# Fitting a minibinder to a Listeria holin

The target is holin from Listeria fleischmannii, possibly a single domain of it: MIDEQLFNQVLLGGGSLLTAYLTHKAATSKIRSSESIAFSQERTKLLDRYEGQIQTMKNIIETIQEQNNELKQDIYKLEREKKSA

The starting design is a minibinder of 63 residues: LKERIRKITDKAAANAEQAASQVAEIVEEDENDPSFEEIEEAIAKILKLLGINKFLQEQLLSL

This is the structural model for those sequences.
């Protein structure tokens, strides 16, 4: 009932995470083969692009860390409320 | 109490889905990139943090 709705929402989040991870792994395997061929002159352009992508990922990391802290606080508050009841 | 837990996990799941979608967009742009060890490290860290997020959601569901 309520658990099924929460289960579905957790699966949606987990599914997107797994999909992103698997997609990256597959792309990484193919890119490593091409990397040997195109290494020399494209590096400066790729590093500039990577720097932008890394900064975006660092922002995502900070956002998720903040959300995890909020969840920890919510768990703590709910556990206290459960004890008080 | 269960309704409060559901609201919290709803929001957490939506936020996690959005973060995963942003990472997926970056990964798709990255498919032909030769050197990206820092990107792999960042992706691994994001996956770790999303795993903690999922664990915290499961903790809430256990209440």
């Amino acid at each position: 009932m309520i658990d099924e709705q929460l289960f579905n929402q957790v699966l949606l989040g987990g599914g997107s995470l797994l999909t992103a991870y698997l997609t990256h792994k597959a792309a990484t395997s193919k890119i490593r083969s091409s990397e040997s061929i195109a290494f020399s002159q494209e590096r400066t352009k790729l590093l500039d692009r990577y720097e932008g992508q890394i900064q975006t990922m660092k922002n995502i990391i900070e956002t998720i860390q903040e959300q995890n802290n909020e969840l920890k606080q919510d768990i703590y508050k709910l556990e206290r409320e459960k004890k008080s009841a | 109490l269960k309704e409060r837990i559901r609201k919290i996990t709803d929001k957490a799941a939506a936020n996690a889905e959005q973060a995963a979608s942003q990472v997926a967009e970056i990964v798709e742009e990255d498919e032909n990139d030769p050197s990206f060890e820092e990107i792999e490290e960042a992706i691994a860290k994001i996956l770790k943090l999303l795993g903690i997020n999922k664990f915290l959601q499961e903790q809430l569901l256990s209440l």

The site runs mostly along one long target helix, where hydrophobic residues such as Ile54, Met57, Ile61, Ile64, Leu71 and Ile75 form a stripe. Target Arg49, Tyr50 and Gln53 lie at one end, and Leu78, Glu81 and Lys82 at the other. The binder lays two helices along this stripe, with their connecting loop near target Tyr50.

All structures and binding outcomes here are computed, and none has been measured. Each trial makes one replacement in the parent sequence, meaning the best design so far, and only an improvement is carried forward.

## The second helix and the hydrophobic stripe

The first trial puts threonine in place of binder Leu56. Benchmarked against the parent sequence, the variant ranks lower for predicted binding. Leucine nestles among target Asn68, Leu71, Lys72 and Ile75, a patch that the shorter, more polar threonine probably fills less well. That explanation is tentative, because the variant cannot be placed on the target reliably.

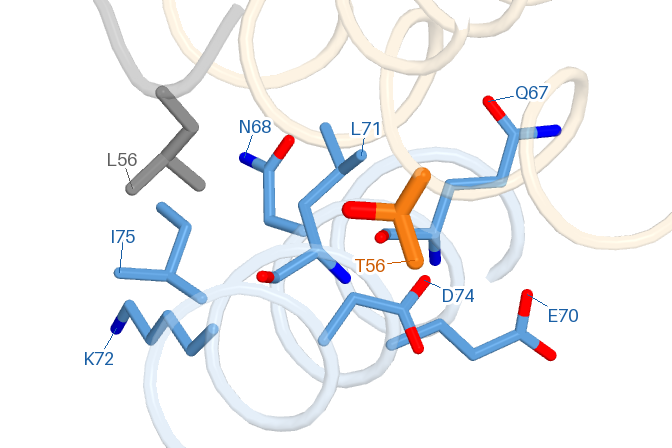
Threonine in place of Leu56, overlaid on the earlier pose near target Asn68, Leu71, Lys72 and Ile75, with the old side chain gray, the new one orange and target residues blue. Only one of the repeated predictions is pictured each time, with dashes for its possible hydrogen bonds; the text counts only contacts that most of the models share.

With glutamate in place of Ala42, the binder ends up with about the same predicted binding. Alanine touches target Met57, while glutamate also reaches Lys58 and Ile61. New contacts appear elsewhere too, including a salt bridge from binder Asp30 to target Arg49. The extra contact brings no evident benefit, and alanine stays.

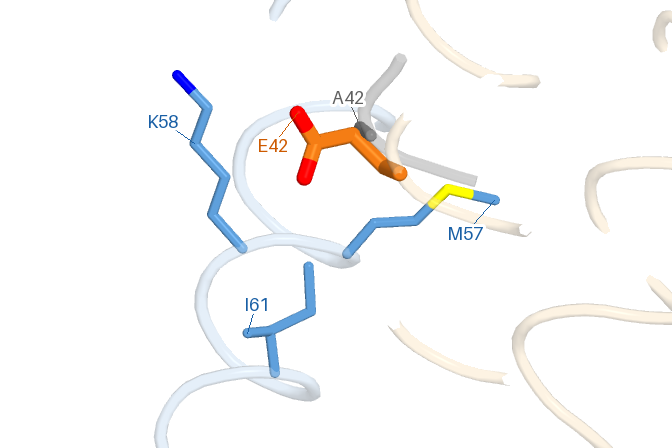
Glutamate in place of Ala42, beside target Met57, Lys58 and Ile61.

## The two ends of the first helix

Methionine in place of Leu1, at the binder's amino terminus, improves predicted binding. Leucine only grazes target Leu78, whereas methionine lies against Leu78, Glu81 and Lys82. Binder Gln59 also comes into contact with target Ile75. A longer, unbranched side chain seems better able to reach this surface, and Met1 joins the parent sequence.

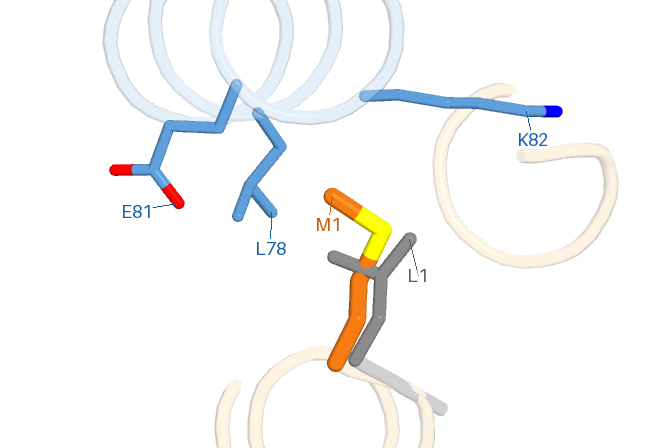
Methionine in place of Leu1 near target Leu78, Glu81 and Lys82, with the old binder overlaid on the new pose.

Introducing asparagine in place of binder Asp30, near the other end of this helix, is predicted to raise binding greatly. Aspartate rests against target Tyr50, while asparagine forms hydrogen bonds to target Arg49 and Gln53. Its amide can both donate and accept, which plausibly suits this polar patch and outweighs a lost contact between binder Ile26 and target Thr56. Asn30 is carried forward alongside Met1.

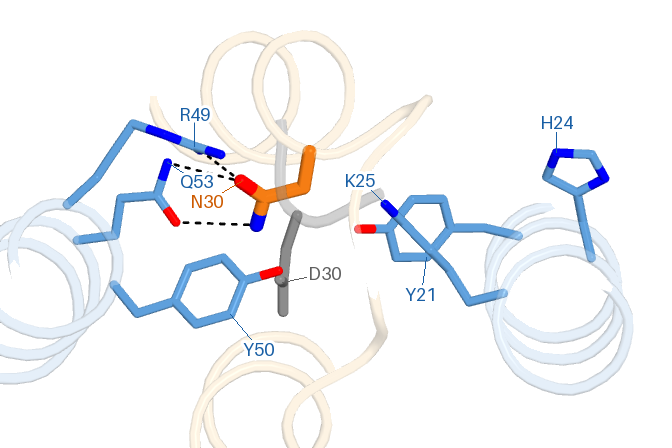
Asparagine in place of Asp30, with target residues including Arg49, Tyr50 and Gln53.

## The middle of the interface

Once alanine takes the place of Leu49 in the binder's second helix, the modelled interaction weakens sharply. Leucine covers target Ile61, Ile64 and Gln65. Alanine keeps the backbone hydrogen bond to target Asn68 but packs only against Ile64, and binder Ile43 loses touch with target Met57. The stripe appears to need hydrophobic bulk here.

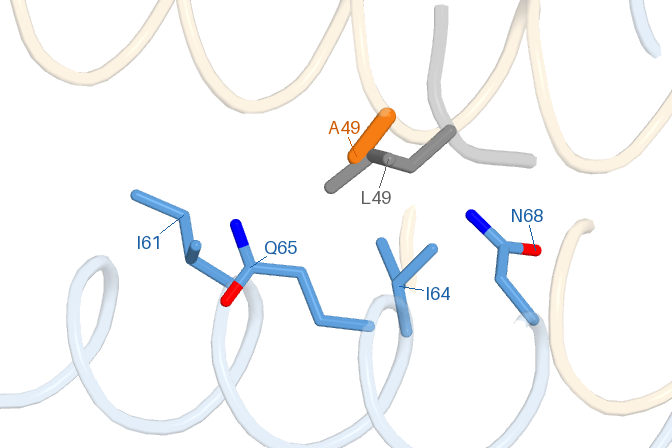
Alanine in place of Leu49, facing target Ile61, Ile64, Gln65 and Asn68.

With leucine in place of binder Ile39, one would expect much weaker binding than from the parent sequence. Both side chains meet target Ile54 and Met57, but leucine trades Tyr50 for Gln53. Contacts also rearrange along the binder's first helix, where Asn15 leaves target Gln67. Since leucine and isoleucine are isomers, the likely issue is where the side chain branches.

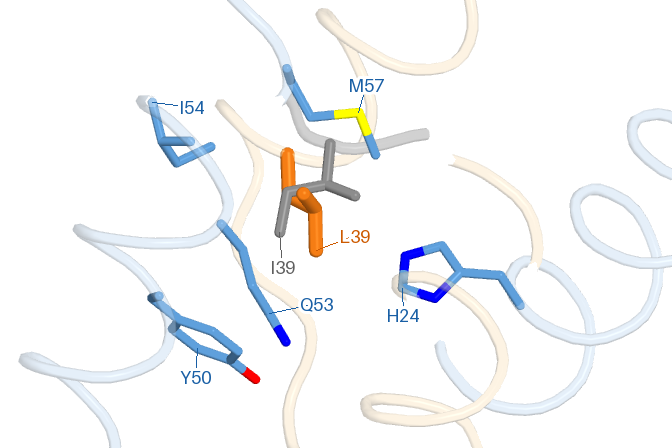
Leucine in place of Ile39, among target Tyr50, Gln53, Ile54 and Met57.

## Along the first helix and the amino terminus

The variant with arginine in place of binder Ser21 ranks about level with the parent sequence for predicted binding. Neither side chain has a lasting contact with the target. The binder shifts, and its Pro34 parts from target Leu46, at little apparent cost. Serine stays.

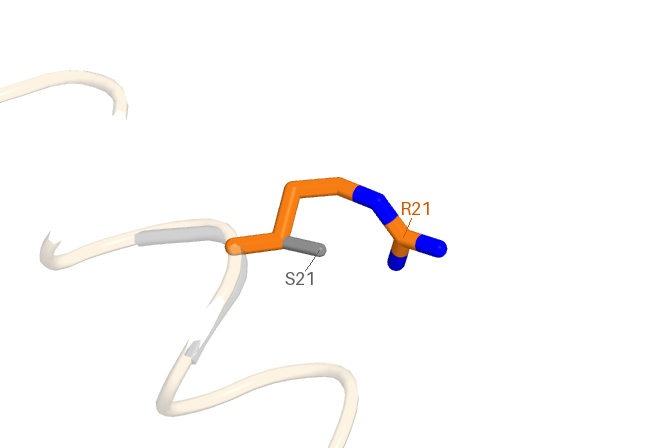
Arginine in place of Ser21, with the old binder overlaid on the new pose and no target residue near enough to draw.

As for tyrosine in place of Met1, the binder ends up with far worse predicted binding. In the current parent sequence methionine leans on target Leu78, but tyrosine finds no stable partner. Binder Ile43 and Gln59 also lose their contacts with target Met57 and Ile75, respectively. Taken with the leucine result, this suggests that a slim, flexible chain fits here better than a branch or a ring.

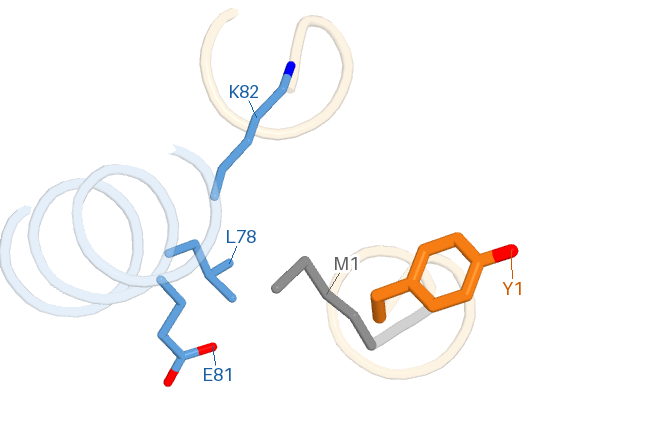
Tyrosine in place of Met1, near target Leu78, Glu81 and Lys82.

When introduced into this binder, alanine in place of Arg4 impairs predicted binding. Arginine forms a salt bridge with target Glu81, although it also sits near the positive charge of target Lys77. Alanine makes no consistent contact. The salt bridge seems to be worth that repulsion, and new contacts elsewhere, such as binder Ala12 with target Gln67, do not make up the loss.

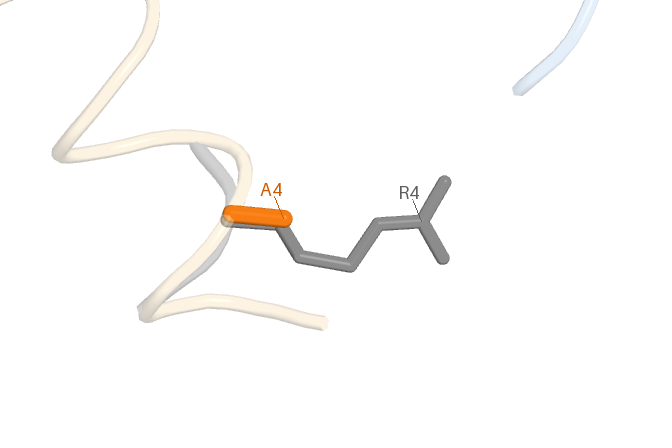
Alanine in place of Arg4, with the old binder overlaid on the new pose and no target residue within drawing range.

Putting serine in place of binder Ile26 is predicted to lower binding substantially. Isoleucine presses against target Gln53 and Met57, while serine leaves only a backbone hydrogen bond to Gln53. That bond is apparently a poor substitute for covering the nonpolar surface of the target methionine.

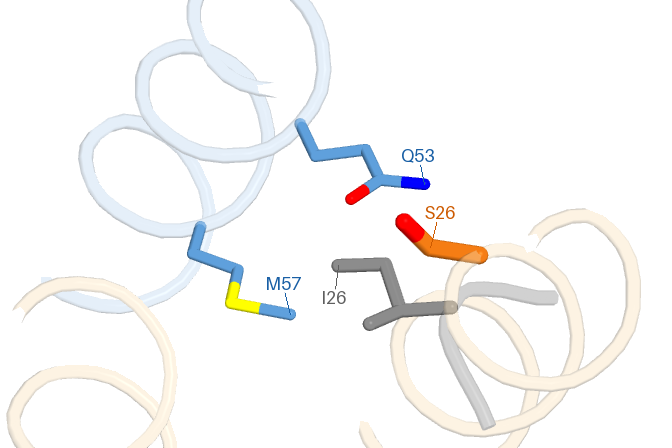
Serine in place of Ile26, next to target Gln53 and Met57.

## Charged residues on the binder helices

Once aspartate stands in place of Glu38, early in the binder's second helix, the computed interaction weakens greatly. Glutamate lies along target Ile54 and forms a salt bridge with Lys58. Aspartate has the same charge but holds neither contact, probably because it is one methylene shorter. The neighbouring loop suffers too, as binder Pro34 loses target Leu46 and Tyr50, and binder Phe36 loses target Ile54.

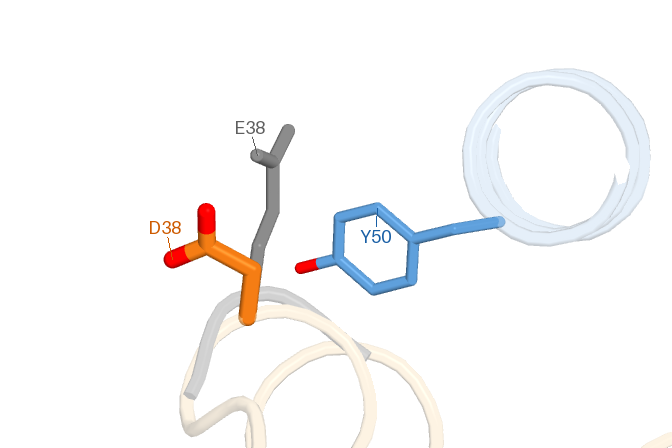
Aspartate in place of Glu38 near target Tyr50, with the old binder overlaid on the new pose.

One would expect the variant with glutamate in place of binder Lys54 to bind about as tightly as the parent sequence. Lysine touches target Phe7 and Leu11, away from the main stripe. Glutamate gives up these contacts, the binder moves, and its Glu29 gains a backbone hydrogen bond to target Arg49. The lysine contacts look dispensable, but with no improvement, Lys54 remains.

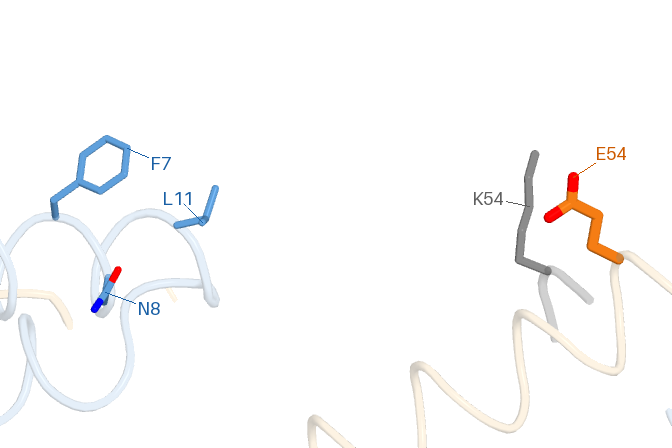
Glutamate in place of Lys54, with target Phe7, Asn8 and Leu11.

Set against the parent sequence, proline in place of binder Glu31 ranks far lower for predicted binding. Glutamate merely brushes target Tyr21, His24 and Lys25, and proline does little more at Arg49 and Tyr50. However, the pose changes: binder Asn30 and Asp33 lose their hydrogen bond and salt bridge to target Arg49, and Asp33 also leaves target Leu46. Proline restricts the backbone and may distort the end of the first helix, displacing these neighbours.

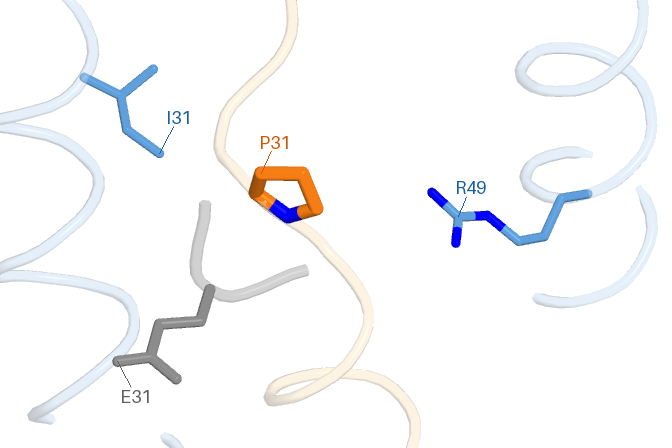
Proline in place of Glu31 near target Ile31 and Arg49, with the old binder overlaid on the new pose.

With glycine in place of Glu38, the binder is predicted to end up binding far worse. Contact with target Ile54 and the salt bridge to Lys58 both vanish. The binder also shifts, separating its Asn30 from target Arg49 and its Asp33 and Pro34 from target Leu46. Glycine may loosen the helix, but the simplest explanation shared with aspartate is insufficient reach.

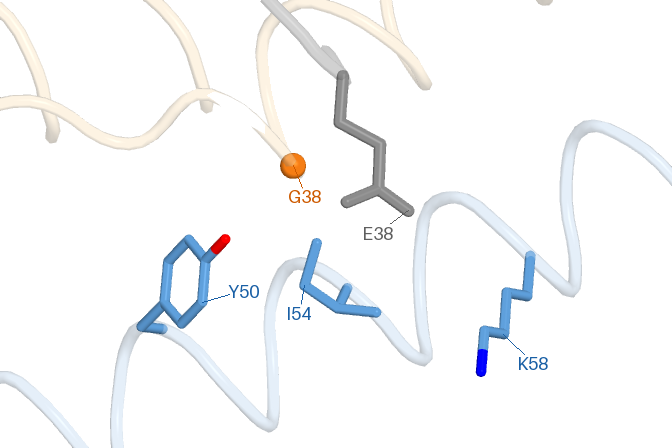
Glycine in place of Glu38, beside target Tyr50, Ile54 and Lys58.

Isoleucine in place of Lys45, midway along the binder's second helix, has essentially no effect on predicted binding. Either residue rests on target Ile61, which suggests that lysine contributes through its hydrocarbon stem more than its charge. The parent sequence keeps lysine.

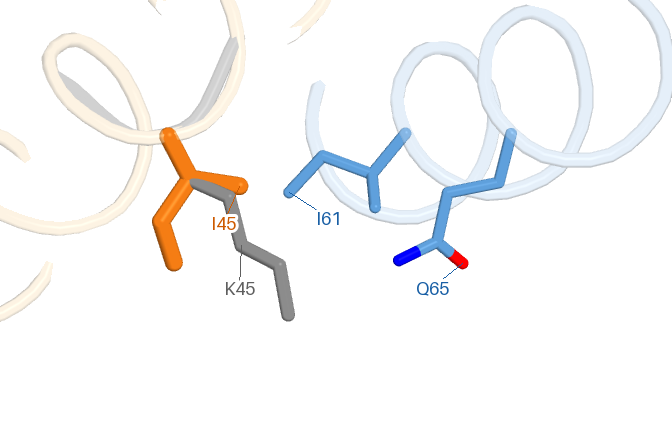
Isoleucine in place of Lys45, near target Ile61 and Gln65.

## The connecting loop

Introducing phenylalanine in place of binder Pro34 lowers predicted binding steeply. Proline tucks against target Leu46 and the target loop of Ser29, Lys30 and Ile31. Phenylalanine retains only the backbone hydrogen bond to target Tyr50, and binder Ile43 comes away from target Met57. Proline's compact ring probably both fits this corner and shapes the binder's turn.

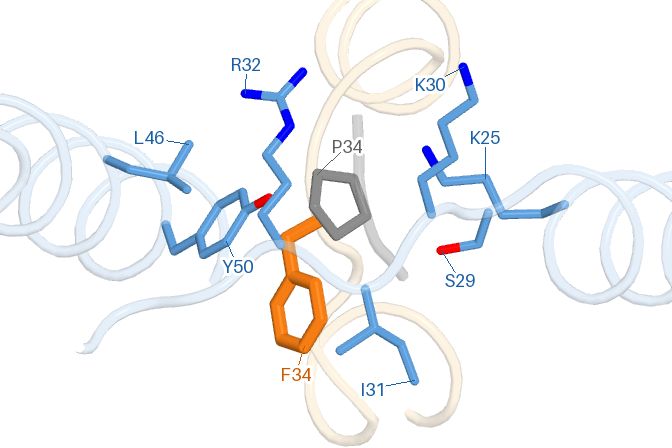
Phenylalanine in place of Pro34, with target residues including Ser29, Lys30, Ile31, Leu46 and Tyr50.

## Positions facing target leucines

Once methionine is introduced in place of Leu47 in the binder's second helix, the predicted interaction persists at about the same strength. Leucine meets target Leu18, while methionine settles against nothing in particular. This contact away from the stripe seems to contribute little, and the replacement is not kept.

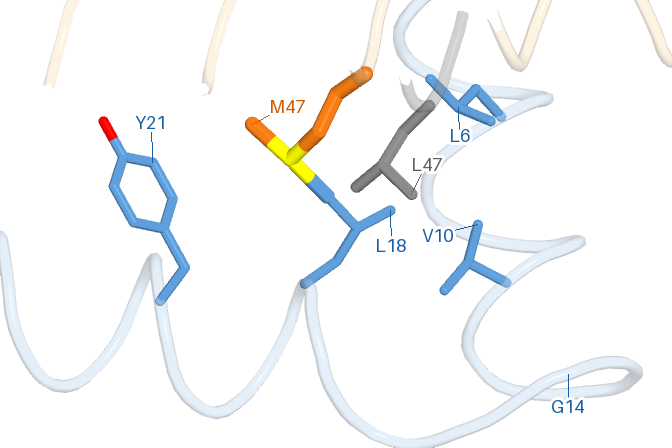
Methionine in place of Leu47, with target residues including Gly14, Leu18 and Tyr21.

The variant with serine in place of Ala12, in the binder's first helix, is expected to bind about as tightly as the parent sequence. Both small side chains sit against target Leu71, so there appears to be room for a hydroxyl, although binder Ala19 loses contact with target Ile64. Alanine stays.

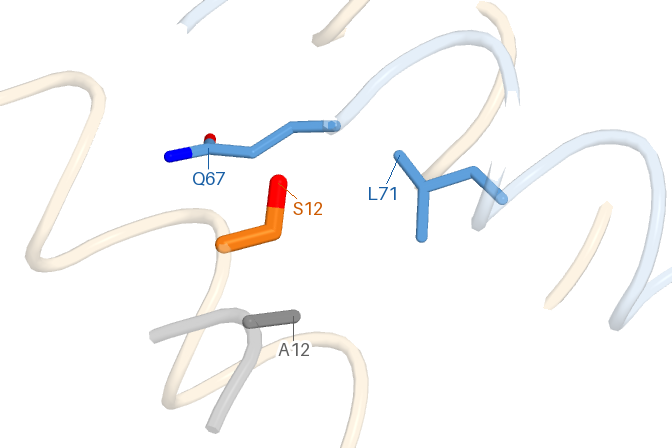
Serine in place of Ala12, beside target Gln67 and Leu71.

## What this holin wants from a binder

The best design carries methionine in place of Leu1 and asparagine in place of Asp30. It ranks far above the starting design for predicted binding, and its interface is modelled with confidence.

Its sequence is: MKERIRKITDKAAANAEQAASQVAEIVEENENDPSFEEIEEAIAKILKLLGINKFLQEQLLSL

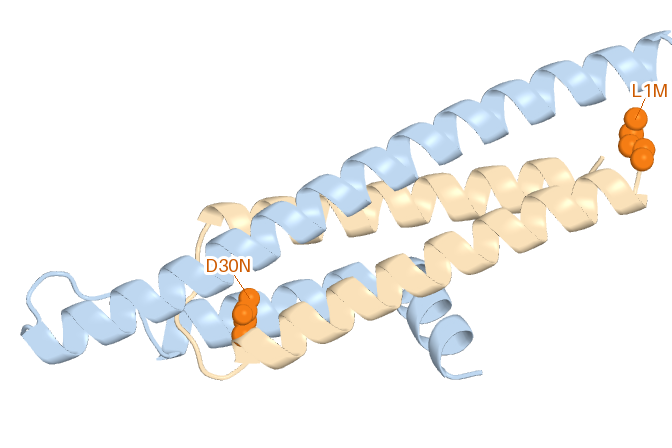
The whole final complex, with the target pale blue, the binder pale orange and the changed side chains, Met1 and Asn30, as orange spheres.

The predictions favor sizeable aliphatic side chains along the target's hydrophobic stripe: binder Ile26 and Ile39 around target Met57, binder Leu49 over target Ile61 and Ile64, and, with less structural certainty, binder Leu56 by target Leu71 and Ile75. Shape appears to matter as much as hydrophobicity. Isoleucine is strongly preferred to leucine at binder position 39, and flexible methionine to leucine or tyrosine at position 1.

Around that stripe, the predictions favor polar groups that reach their partners. These are an amide at binder position 30 for target Arg49 and Gln53, glutamate at position 38 for target Lys58, and arginine at position 4 for target Glu81. Binder positions 12, 21, 42, 45, 47 and 54 each tolerate the one replacement tried, without a gain.

The computed results argue against shrinking the large hydrophobic side chains on the stripe or shortening the binder's Arg4 and Glu38. They also favor leaving the binder's turn intact, with compact Pro34 in the loop and no proline at position 31.